# Mutational analysis of a minibinder against the bacterial UPF0311 protein PG2T_14665

Target, UPF0311 protein PG2T_14665: MHLTALMRFNVDVAAPIEVGPTPTGQRMVANITGGAFDGERLKGRIHASGADWILVDQGGMGRVDVRIVLETDDGANIYVTYGGFLEMSARFGQAIASRGETRFGELYLITQLRFETGDARYQWLNHTLAVGEGRVVPGGIEYQVYELTPA

Starting binder: NREEIALLFARAALRALLWVYGTRIRDARARGEEPDPENVRGYEQTQEQLADVNEAIREVREAQQ

Folding the sequences together gives this model.
């Protein structure tokens, strides 16, 4: 099985809604206000719709849970669901506090992604399994996404 | 305004991290144990980082006036 580069993307978010500590962990919600994606076969912007329903558990693992809609430069809409894990570490804290950046692989921030679209030009996404790797950048998180392809 | 939103997100993330360290420390003490020094250090570092982020938020808001 190979990882084949699919796209890089950044989401823009509103100020987080802090639900605070609950019996399951520290909950916050980050509403999506925009963003962009870029790859060889996928390029465009992110609709101001959706959110990340973030939960940080007591063991220090952050769980991302996101729904967004991509709009390609040629006008297709692609629904994306993605979720995964961010380890809440001292390195993550340092990068966020300094508004700095990390390298891919420096943090444990790994996601899985699925796609849905009715646009014939992108129908191949409907049966694509993908994984993502995230890094802290100034102003947010950047993801590099790979589709899983047969060897 | 994007700078302020990034700082508010950092503050939320650091509050969550502080909660993680604080929970670990309280759980150890509830068991009658000394907390792991890494969690105590992490808690203190996160407090300092929150103070810096709160100051940065104040500065960004004042610069917008």
């Amino acid at each position: 099985m190979h990882l084949t580069a699919l796209m890089r993307f950044n989401v823009d978010v509103a100020a987080p809604i802090e639900v605070g500590p609950t019996p399951t962990g520290q909950r916050m919600v980050a509403n999506i206000t925009g963003g962009a994606f870029d790859g060889e076969r996928l390029k465009g912007r992110i609709h101001a719709s959706g959110a990340d329903w973030i939960l940080v558990d007591q063991g220090g693992m952050g769980r991302v849970d996101v729904r967004i809609v991509l709009e390609t430069d040629d006008g297709a809409n692609i629904y994306v669901t993605y979720g995964g894990f961010l380890e809440m570490s001292a390195r993550f804290g340092q990068a966020i506090a300094s508004r700095g950046e990390t390298r891919f692989g420096e943090l444990y921030l790994i996601t899985q992604l699925r796609f849905e679209t009715g646009d014939a030009r992108y129908q191949w996404l409907n049966h694509t399994l993908a994984v993502g790797e995230g890094r802290v950048v100034p102003g947010g998180i950047e993801y590099q996404v790979y589709e899983l392809t047969p060897a | 305004n994007r700078e302020e939103i990034a700082l508010l997100f950092a503050r939320a993330a650091l509050r969550a991290l502080l909660w993680v360290y604080g929970t670990r420390i309280r759980d150890a003490r509830a068991r009658g144990e000394e907390p792991d020094p890494e969690n105590v250090r992490g808690y203190e570092q996160t407090q300092e980082q929150l103070a810096d982020v709160n100051e940065a938020i104040r500065e960004v808001r004042e610069a917008q006036q």

All structures here are predicted, and every judgment about binding is computed from their interfaces rather than measured.

## Q49M

The starting binder serves as the first template. Its Gln49, on helix 2, rests against target Ala97. Methionine is predicted to be tolerated here, with no gain, so the template stands. The new side chain also reaches target Gly93 and Gln94, but the wider contact apparently adds little.

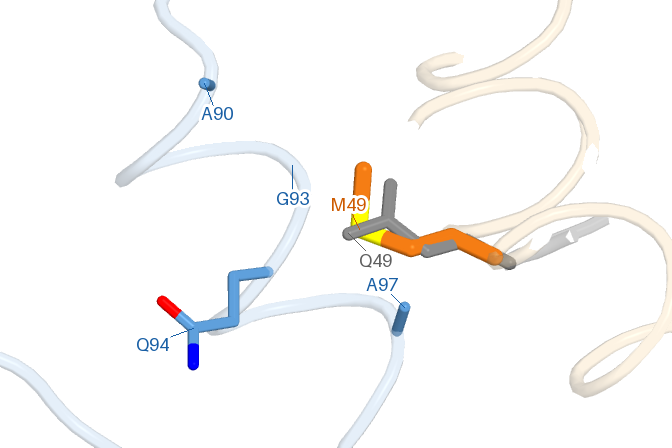
Q49M beside target Gly93, Gln94 and Ala97, with the old side chain in gray, the new one in orange and target residues in blue. Dashes in these pictures mark polar contacts in a single prediction; the discussion ignores those that don't recur across predictions.

## I5Q

Ile5, on binder helix 1, lies against target Ala14. Glutamine leaves predicted affinity essentially unchanged and is not kept. It forms a hydrogen bond to the backbone of target Ala15, a gain perhaps offset by the packing that binder Ala12 and Ala16 lose.

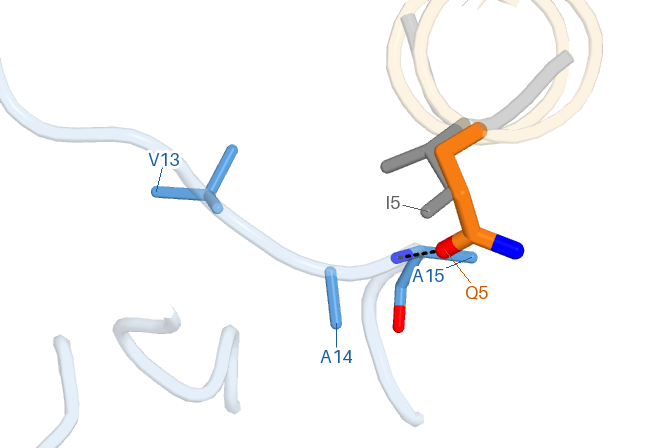
I5Q with target Val13, Ala14 and Ala15.

## R15K

Binder Arg15 forms a salt bridge with target Glu18. Lysine is expected neither to help nor to hurt, and arginine stays. The bridge persists, suggesting that either positive side chain serves.

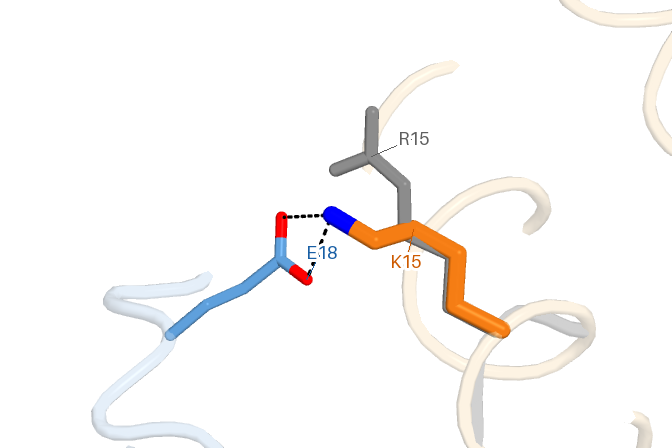
R15K with target Glu18.

## L17I

Leu17, on binder helix 1, contacts target Met88. The isoleucine mutant is predicted to bind about as tightly as the template and is set aside. Isoleucine meets the same methionine, as seems reasonable for an equally large hydrophobic residue.

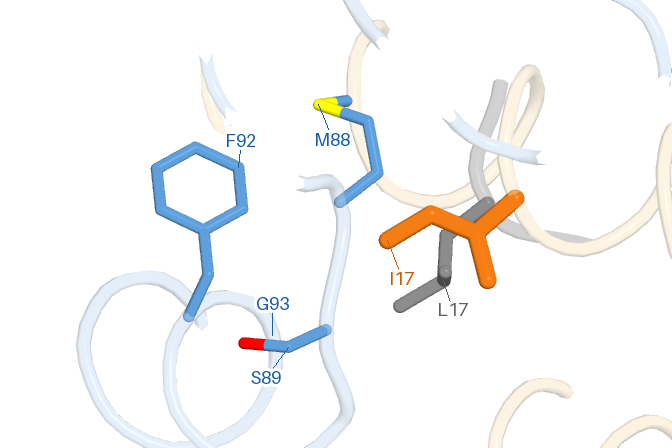
L17I with target Met88, Phe92 and Gly93.

## R24N

Binder Arg24 donates a hydrogen bond to the backbone of target Gly59. The calculation is indifferent to asparagine, so the template is retained. Asn24 bonds to neighboring target Gln58 instead, which may be an even exchange, although distant contacts also rearrange.

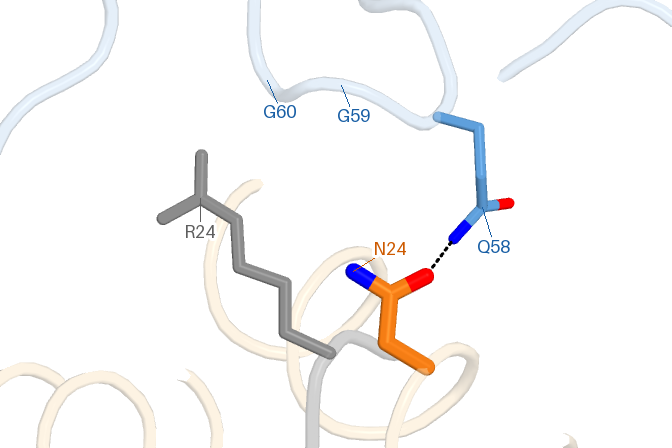
R24N with target Gln58, Gly59 and Gly60.

## A12N

Binder Ala12 sits among target Pro16, Glu18 and Met28. With asparagine, predicted affinity decreases, and the mutation is discarded. Asn12 still touches the proline and methionine but loses the glutamate. A larger, polar group probably fits poorly in this close, partly hydrophobic space.

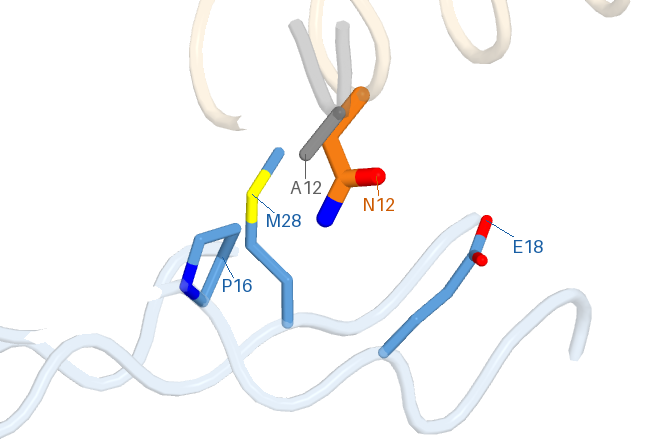
A12N with target Pro16, Glu18 and Met28.

## F9Q

Binder Phe9 covers target Val13, Pro16, Ala30 and Ile54. Glutamine is predicted to be tolerated, without displacing the template. It gives up the alanine and isoleucine, but a new hydrogen bond to the backbone of target Val13 may compensate.

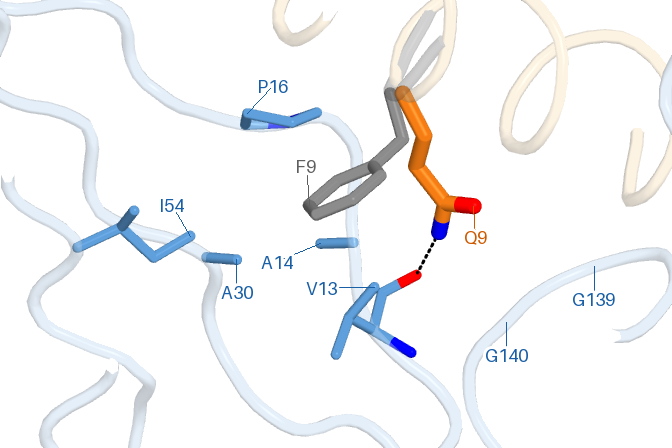
F9Q with target Val13, Pro16, Ala30 and Ile54.

## R2H

Near the binder's amino terminus, Arg2 pairs with target Asp12. Histidine makes little difference to predicted affinity and is not adopted. His2 settles against target Pro138 and Gly139, with a main-chain hydrogen bond to the latter, so this loop seems able to substitute for the salt bridge.

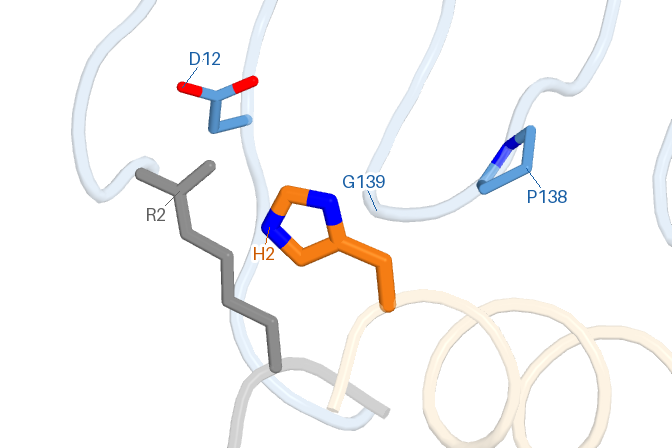
R2H with target Asp12, Pro138 and Gly139.

## E3D+Y21F

Binder Glu3 makes a salt bridge with target Arg99, while binder Tyr21 grazes target Ser89 and Ala90. The double mutant is predicted to bind much like the template, which remains in place. Asp3 loses the bridge and only brushes target Pro138, and Phe21 finds no lasting partner. New bonds from binder Arg2 to target Pro138 and Gly139 may balance these losses.

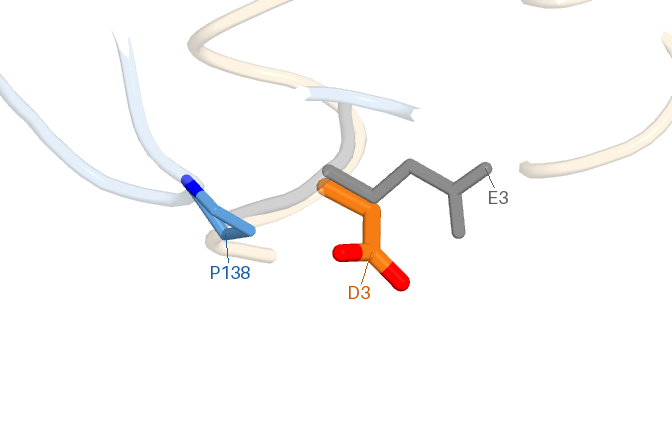
E3D near target Pro138, with the old binder superimposed on the new pose.

## L8F

Binder Leu8 makes only glancing contact with target Ala15 and Pro16. Phenylalanine is neutral in the calculation and is not carried forward. Its ring leans on that alanine, probably too near the edge of the interface to matter.

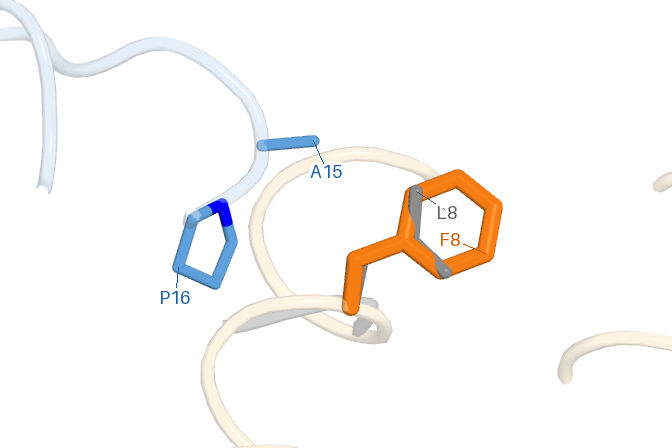
L8F with target Ala15 and Pro16.

## L17M

Binder Leu17, which contacts target Met88, becomes methionine. This mutant is predicted to bind more tightly and becomes the template. Met17 reaches both Met88 and Gly93 of the target, while binder Leu14 shifts from target Gly93 to Ile96. Since isoleucine brings no gain, the benefit plausibly comes from the reach and flexibility of an unbranched chain.

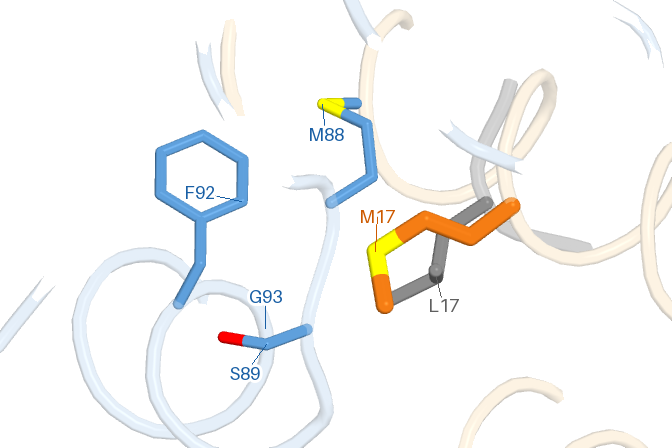
L17M with target Met88, Phe92 and Gly93.

## A12K+Q49L

Binder Ala12 adjoins target Pro16, Glu18 and Met28, and binder Gln49 touches target Ala97. Together the mutations are predicted to be damaging, and neither is kept. Lys12 forms a salt bridge with target Glu18 as binder Arg15 loses its own, and Leu49 adds target Gly93 and Gln94. Given the earlier single mutants at these positions, crowding or charge competition from Lys12 is the likelier cause, though it is not tested alone.

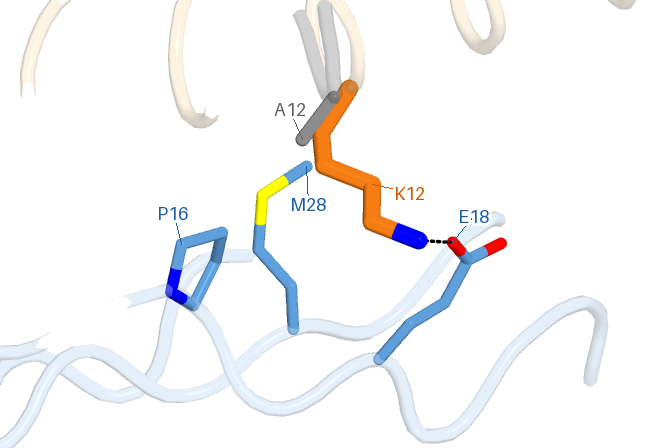
A12K with target Pro16, Glu18 and Met28.

## F9L

In the current template, Phe9 meets target Val13, Ala15, Pro16 and Ala30. Predicted affinity holds roughly steady with leucine, and phenylalanine stays. Like glutamine, leucine preserves the contacts with the valine and proline, which may be all this position needs.

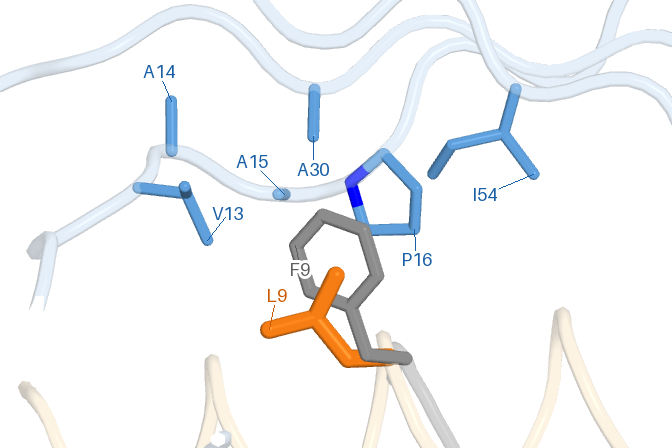
F9L with target Val13, Ala15, Pro16 and Ala30.

## W19Y

Binder Trp19 spans target Pro21, Gly25, Gln26, Asp57 and Gln58. Tyrosine is predicted to be tolerated but no better, leaving the template unchanged. It retains only target Pro21 and Gln26, and the binder shifts, with its Arg2 engaging target Pro138 and Gly139. A smaller aromatic ring apparently suffices in this adjusted position.

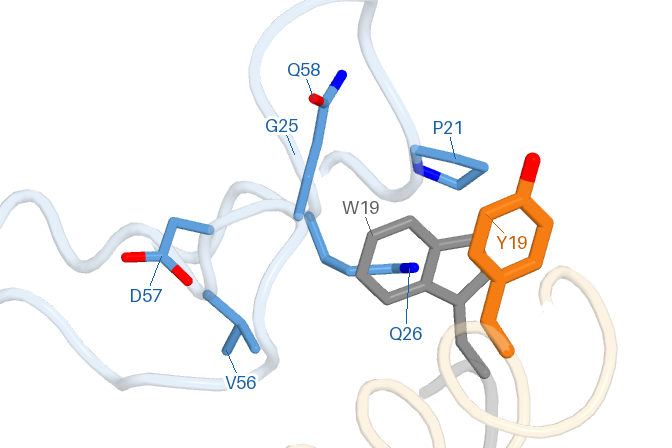
W19Y with target Pro21, Gly25, Gln26, Asp57 and Gln58.

## A6Q+A13F

On binder helix 1, Ala6 touches target Gly139 and Ala13 touches target Phe92. The double mutant is favored by the calculation and becomes the template. Gln6 adds a hydrogen bond to the backbone of target Pro138, while Phe13 extends among target Met28, Ile54, Leu86, Met88, Phe92 and Ile96. Filling this hydrophobic pocket is an attractive explanation, but the contributions of the two mutations cannot be separated.

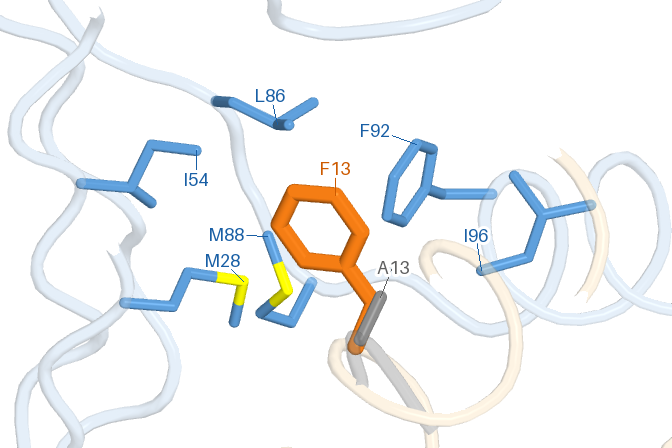
A13F with target Met28, Ile54, Leu86, Met88, Phe92 and Ile96.

## Q6L+V53Y

Binder Gln6 bonds to the backbone of target Pro138 and touches the adjacent Gly139, while binder Val53 lies against target Ala97. This combination is expected to hurt and is dropped. Leu6 turns to target Ile96 and Gly100, and Tyr53 bonds to the backbone of target Ala97. The cost may lie in the missing Gln6 bond, or in binder Glu3 and Leu7 parting from target Arg99, and either mutation could be responsible.

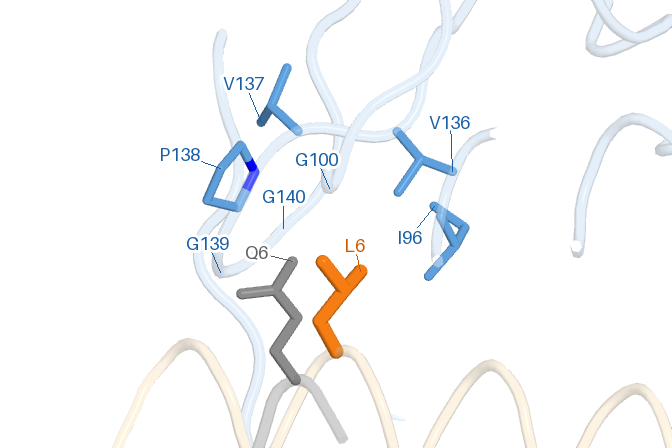
Q6L with target Ile96, Gly100, Pro138 and Gly139.

## W19L

Binder Trp19 now lies across target Gly25, Gln26, Asp57 and Gln58. The leucine mutant is predicted to bind more weakly, so tryptophan remains. Leu19 scarcely reaches target Gln26 and loses the rest. Since an earlier template accepts tyrosine, this surface seems to need a broad, flat ring.

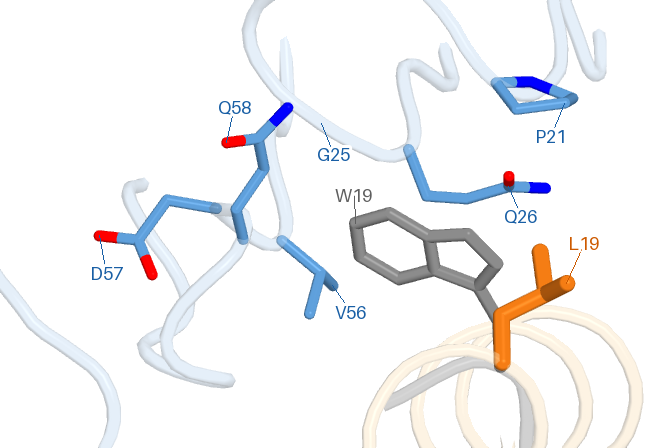
W19L with target Gly25, Gln26, Asp57 and Gln58.

## G42I

Gly42, on binder helix 2, has no persistent contact with the target. Isoleucine is predicted to be advantageous and joins the template. It reaches target Ala90, while binder Tyr21 gains a hydrogen bond to the backbone of target Met88 and binder Phe9 meets target Met28. The added packing probably contributes, and replacing a flexible glycine may also steady the helix.

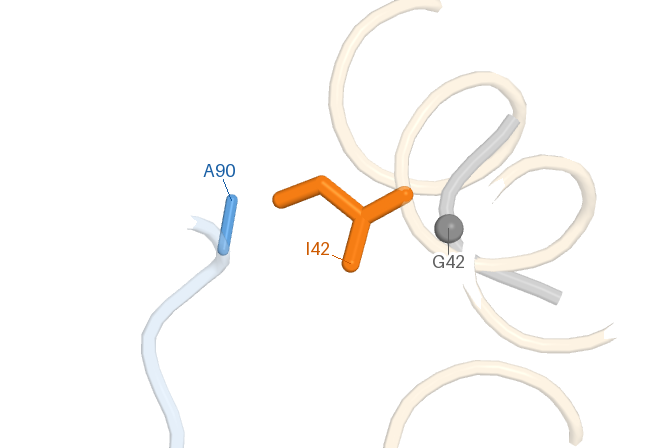
G42I with target Ala90.

## A6Q+A13F+L17M+G42I

The best design overall carries these four mutations and is predicted to bind far more tightly than the starting binder.

Final binder: NREEIQLLFARAFLRAMLWVYGTRIRDARARGEEPDPENVRIYEQTQEQLADVNEAIREVREAQQ

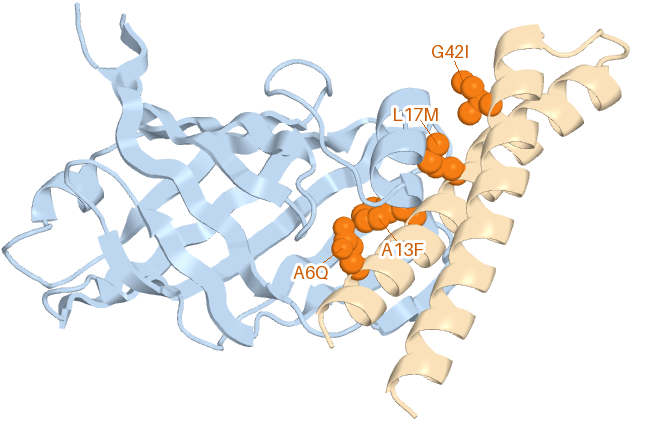
The final complex, with the target in pale blue, the binder in pale orange and the side chains that differ from the start as orange spheres.

The predictions favor a binder whose first helix carries most of the interface, with a hydrophobic center facing target Met28, Ile54, Met88, Phe92 and Ile96. On the binder, they prefer flexible methionine at position 17 and phenylalanine at 13, the latter tested only together with a hydrogen-bonding glutamine at 6. They also favor a small residue at 12, an aromatic ring at 19, and a hydrophobic side chain at 42 that lets helix 2 reach target Ala90.

Binder positions 2, 3, 5, 8, 9, 21, 24 and 49 accept at least some substitution with little computed effect, and either arginine or lysine at 15 pairs with target Glu18. The changes to avoid, according to the predictions, are a larger polar residue at 12, leucine in place of the ring at 19, and the combination Q6L+V53Y.